# A nanobody against an LprI-like domain

The target was a lysozyme inhibitor LprI-like N-terminal domain-containing protein: MHHQPWIFGLAVTLLLGVGGGSSAARAAPLDCSHIELSEQVDRCAQQDKERADNALNQSYQALLERVHNLYPRSLLQEQEYLGKLKNAQRAWIKYRDSTCVLEAFEVAPGKPAHVTLINRCVTRLSNERSRYLEQLLPQ

The starting binder was a 116-residue nanobody: EVQLVESGGGLVQAGGSLGLSCSASGLTYLALLSGWYRQAPGKQREFVARILGSGGTKYADTVKGRFTISRDNAKNTVYLQMNSLKPEDTAVYYCSSLERYAIDYWGQGTLVTVSS

The site was mostly helical. The binder's CDR1 lay against target Tyr60 and Leu64, and its CDR2 faced target Glu65, His68 and Glu78. CDR3 reached from target Asp53 and Asn57 to Lys86 and Arg90, while framework Phe47 rested on target Leu75 and Gln79. Numbering runs sequentially along each chain, without an antibody scheme, and every change refers to the binder. All structures and binding effects here were computed and would need testing at the bench.

## CDR2 near target His68 and Glu78

The L52I/K58G design was expected to bind less tightly than the starting sequence, which remained the running best. Binder Lys58 had formed a salt bridge with target Glu78, hydrogen-bonded to the Tyr71 backbone and touched His68 and Leu75. Glycine, with no side chain, held none of this, a likely cause of the decline. Binder Ile52 kept target Glu65 but lost His68.

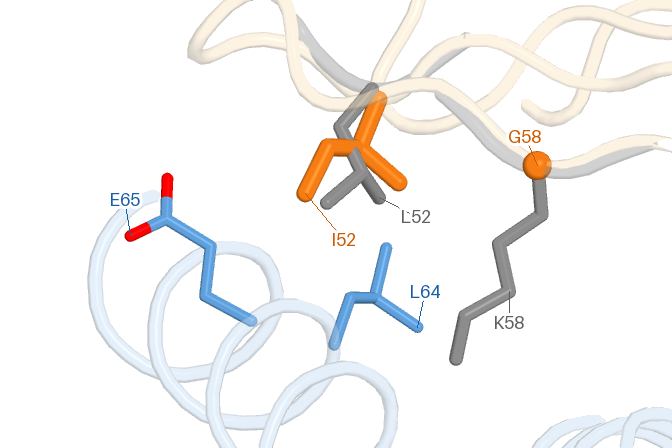
L52I/K58G near target Leu64 and Glu65, with the old binder laid onto the new pose, old side chains gray, new ones orange and target residues blue. Only one of the repeated predictions is pictured each time, with dashes for its possible hydrogen bonds; a bond that most other predictions lack is treated as absent in the text.

Incorporating L52I/K58R raised predicted affinity, and this design became the running best. Binder Arg58 kept the salt bridge to target Glu78, hydrogen-bonded to the side chain and backbone of His68, and packed against Pro72 and Leu75. Arginine's broad, charged tip suits neighboring acceptors like these. Since the previous design also carried Ile52, the gap between the two belonged to position 58.

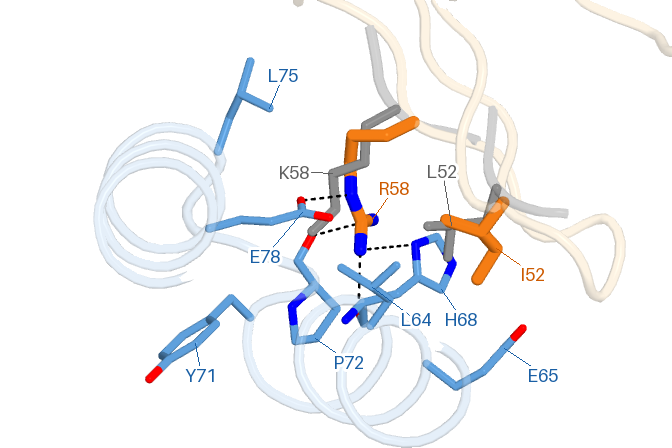
L52I/K58R among target Glu65, His68, Pro72, Leu75 and Glu78.

When L32K/R50Y was made, modelled binding worsened. Binder Leu32 in CDR1 had covered target Tyr60, Gln61 and Leu64, whereas lysine touched only Gln61, perhaps because its charge suited the greasy patch poorly. Binder Tyr50 replaced arginine's salt bridge to target Glu78 with hydrogen bonds to Glu78 and His68. The pose also shifted, and neither change could be blamed alone.

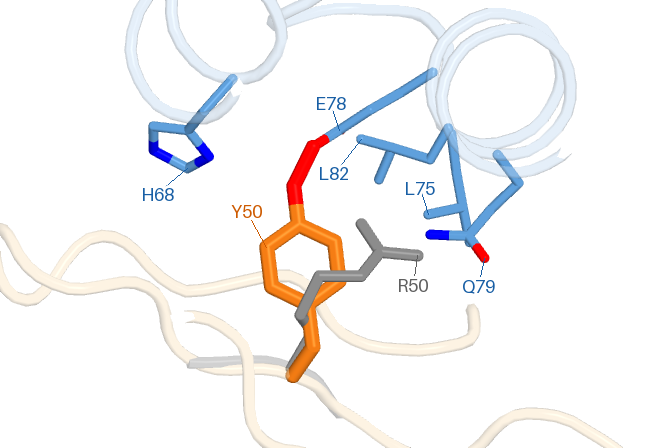
R50Y beside target His68, Glu78 and Leu82.

The R50Y/S54K/R58H design's predicted binding fell far below the running best. Tyrosine and histidine still hydrogen-bonded to target Glu78, but both salt bridges to it were gone. Binder Lys54 merely leaned on target Glu65, where serine had made hydrogen bonds. An opposite charge nearby did not guarantee an ion pair.

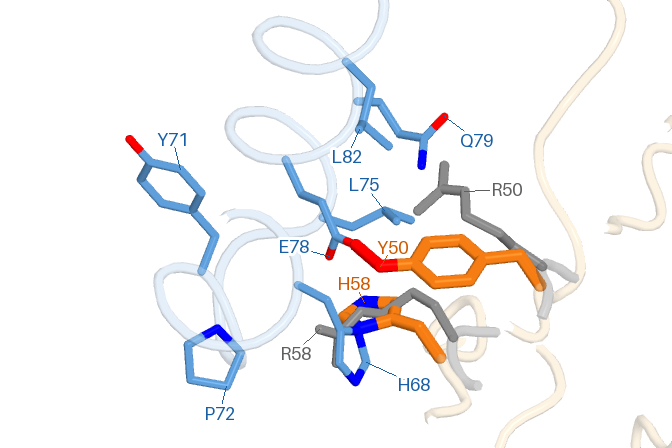
R50Y and R58H near target His68, Leu75 and Glu78.

Carrying R50W/S54N, the nanobody was predicted to be about as strong a binder as the running best, and the changes were not kept. Binder Trp50 gave up the salt bridge but spread over target Glu78, Gln79 and Leu82, while binder Asn54 touched target Glu65 without hydrogen bonding. With Arg58 still in place, broad packing may have offset the lost polar contacts.

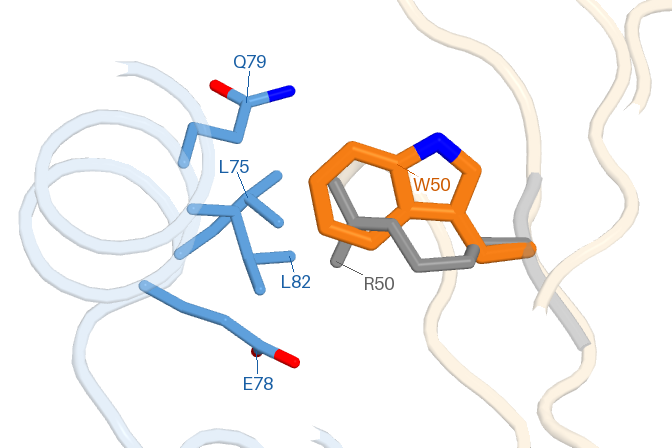
R50W against target Glu78, Gln79 and Leu82.

## CDR2 together with CDR3

With R50L/R100T/A102L, computed binding deteriorated sharply. The changes removed binder Arg50's salt bridge and the long Arg100 side chain, which had hydrogen-bonded to target Asn54 and the Asp53 backbone. They also added bulk where binder Ala102 had sat close to target Gln89 and Arg90. The design could not be placed reliably on the target, so its new contacts were unknown.

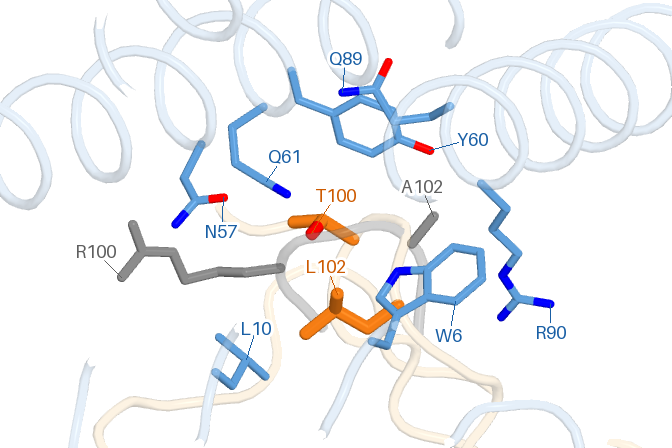
R100T and A102L near target Asn57, Tyr60, Gln89 and Arg90.

The R50N/R58V design was expected to bind far less tightly than the running best. Both arginines that had paired with target Glu78 gave way to short, neutral residues. No trustworthy pose emerged, but losing charge and reach together was a plausible cause.

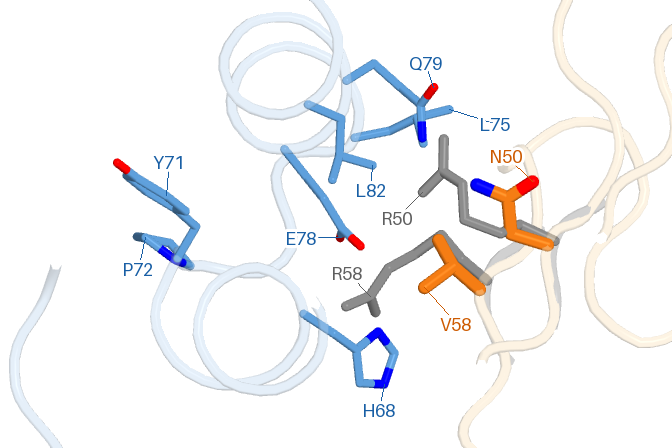
R50N/R58V near target His68, Glu78 and Leu82.

Incorporating R58H/D104S greatly reduced predicted affinity. Binder Asp104 had formed salt bridges with target Lys86 and Arg90, which serine cannot do, and histidine is shorter than arginine and mostly uncharged. Both ends of the interface may have loosened, though the binding geometry was too uncertain to tell.

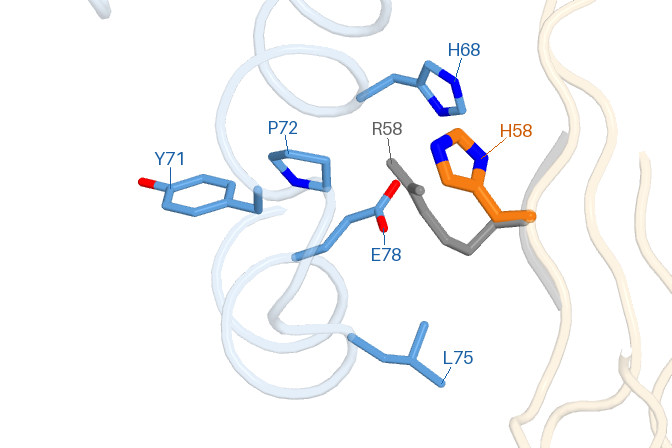
R58H near target His68, Leu75 and Glu78, with the variant laid onto the earlier design's pose.

When R58F/R100N was made, the nanobody was modelled to bind much worse. A phenyl ring cannot supply binder Arg58's hydrogen bonds to target His68 or its charge for Glu78, and asparagine lacks Arg100's reach toward target Asp53 and Asn54. The placement was again unreliable, leaving each change's share unresolved.

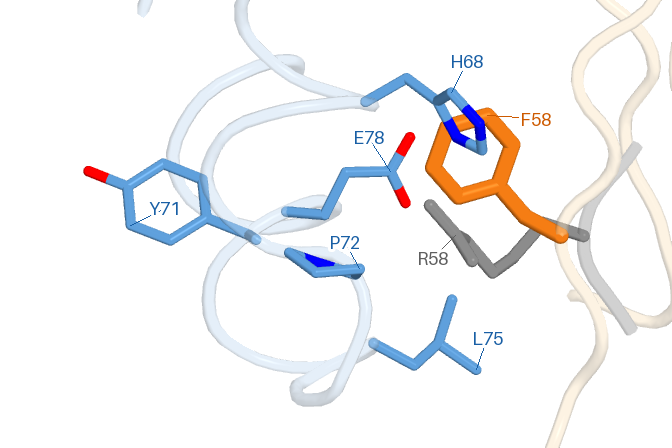
R58F near target His68, Pro72, Leu75 and Glu78.

## CDR1 and CDR3 along target Asp53 to Leu64

The L32F/L33I/E99L design's predicted binding far outperformed the running best, and it took over that role. Binder Phe32 retained leucine's contacts with target Tyr60, Gln61 and Leu64 and extended to Asn57. Binder Ile33 packed against target Leu64 and Leu82, where leucine had only grazed Leu82. Binder Leu99 brushed target Tyr60, replacing a glutamate that had no steady partner.

Nearby, binder Arg100 gained a salt bridge to target Asp53, and the backbones of binder Gly53 and Tyr101 hydrogen-bonded to target Glu65 and Asn57, respectively. Fuller nonpolar packing may have settled the loops against the helix, although the credit belonged to the changes as a group.

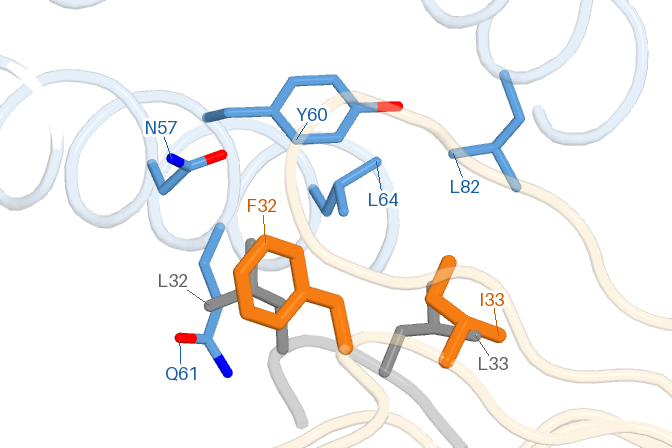
L32F and L33I against target Asn57, Tyr60, Gln61, Leu64 and Leu82.

Carrying F32W/R100P, the nanobody was predicted to be a far weaker binder. Its Trp32 touched the same target residues as phenylalanine. Proline, however, lost the salt bridge to target Asp53 and the hydrogen bond to Asn54, and scarcely reached Asn57. Since it also constrains the backbone, it was the likelier culprit, though the larger ring at 32 could have contributed.

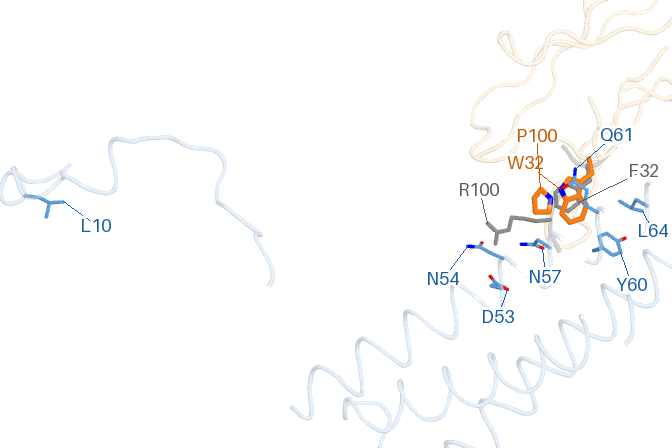
F32W/R100P near target Asp53, Asn54, Asn57, Tyr60 and Leu64.

With Y101S/I103F/D104S, computed binding dropped steeply. Binder Tyr101 had packed on target Asp53 and Asn57 and hydrogen-bonded to both, while Asp104 had paired with target Lys86 and Arg90. The serines removed that ring and charge, and phenylalanine enlarged a residue that had only skimmed target Arg90. CDR3 probably lost its hold, but no dependable structure showed how.

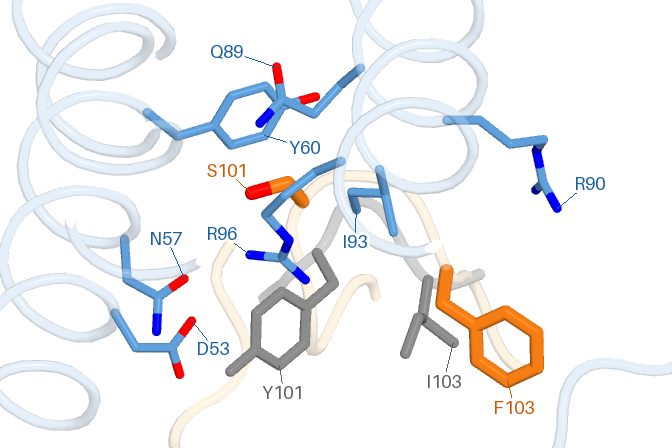
Y101S and I103F near target Asp53, Asn57, Arg90 and Ile93.

## CDR2 and its neighboring loops

The A31P/I52L design was expected to bind more tightly, and it became the running best. Binder position 31 made no lasting target contact before or after, and the restored Leu52 touched target Glu65 and His68 as isoleucine had. Binder Ile33 even lost target Leu82. The contacts did not explain the gain, though proline may have stiffened CDR1 in a useful shape.

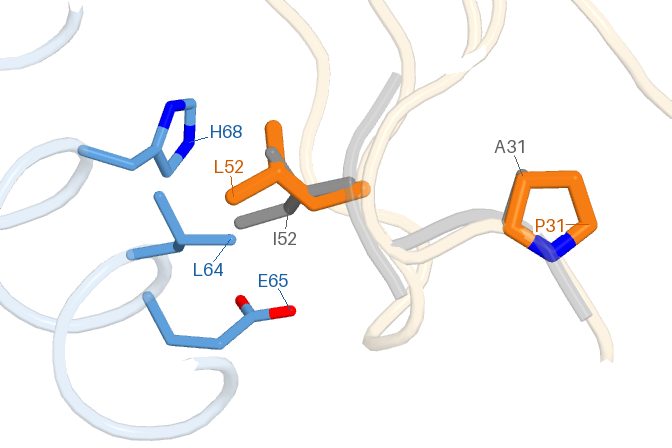
A31P/I52L with target Leu64, Glu65 and His68.

Incorporating L52F/S54T/R58S left predicted affinity about unchanged, so the running best stood. Binder Ser58 lost the salt bridge yet still hydrogen-bonded to target His68 and Glu78, and binder Thr54 preserved the hydrogen bonds to target Glu65. Binder Phe52 reached beyond leucine's footprint to target Leu64, Glu78 and Leu82. That packing may have compensated, and arginine at 58 was evidently replaceable in this setting.

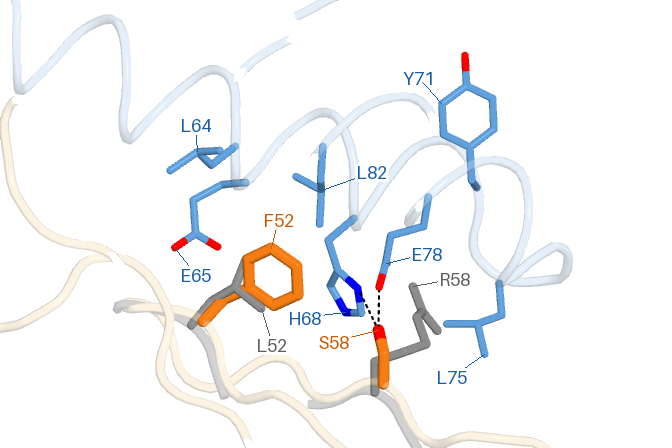
L52F and R58S among target Leu64, His68, Glu78 and Leu82.

When T57L/Y101W was made, modelled binding was about equally good, and these changes were also set aside. Binder position 57 stayed at the fringe of target His68. Binder Trp101 kept the packing on target Asp53, Asn57 and Ile93 and the backbone hydrogen bond to Asn57. Both the tyrosine's hydrogen bond and Arg100's salt bridge to target Asp53 disappeared, suggesting that the ring mattered more than either.

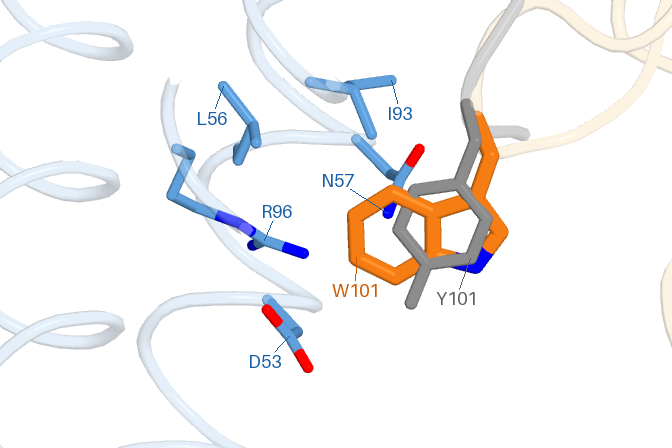
Y101W beside target Asp53, Asn57 and Ile93.

The G56D/R58V design's predicted binding badly underperformed the running best. Binder Gly56 had just brushed target His68, and aspartate there brought a negative charge close to target Glu65, probably causing repulsion. Binder Val58 retained only packing on target His68 and, unlike serine, could offer no side-chain hydrogen bond. Binder Gly53 also lost its backbone bond to target Glu65.

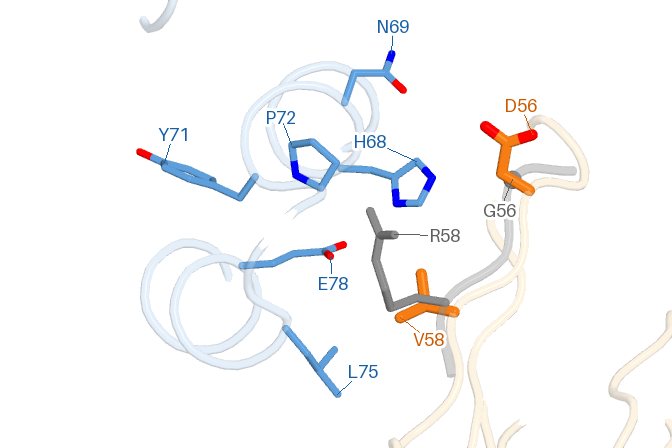
G56D/R58V near target His68, Pro72, Leu75 and Glu78.

## The whole interface

The best design overall carried A31P/L32F/L33I/K58R/E99L relative to the start, with Leu52 restored. It was predicted to bind far better than the starting nanobody, through a confidently modelled interface.

Its sequence was: EVQLVESGGGLVQAGGSLGLSCSASGLTYLPFISGWYRQAPGKQREFVARILGSGGTRYADTVKGRFTISRDNAKNTVYLQMNSLKPEDTAVYYCSSLLRYAIDYWGQGTLVTVSS

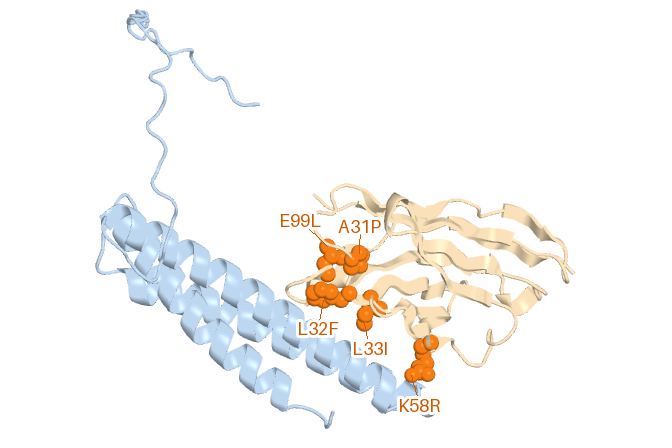
The final complex, with the target pale blue, the binder pale orange and side chains that differ from the start as orange spheres.

The predictions favored nonpolar side chains over the target's Tyr60, Leu64 and Leu82, with binder Phe32, Ile33 and Leu99 arriving together. Pro31 and Leu52 were likewise favored as a pair. Around target His68 and Glu78, they favored a hydrogen-bond donor at binder 58, preferably arginine, though serine served alongside Phe52 and Thr54. Binder 50 accepted arginine or, with Asn54, tryptophan, and a small hydroxyl residue at 54 suited target Glu65. In CDR3, the favored arrangement was Arg100 near target Asp53 and Asn54, an aromatic ring at 101, a small Ala102, and Asp104 facing target Lys86.

The predictions disfavored designs with glycine, histidine or a nonpolar residue at binder 58, lysine at 32, an acid near target Glu65, or a replacement for Arg100 or Asp104. Because these changes came in combinations, each warning was an inference about the individual residue.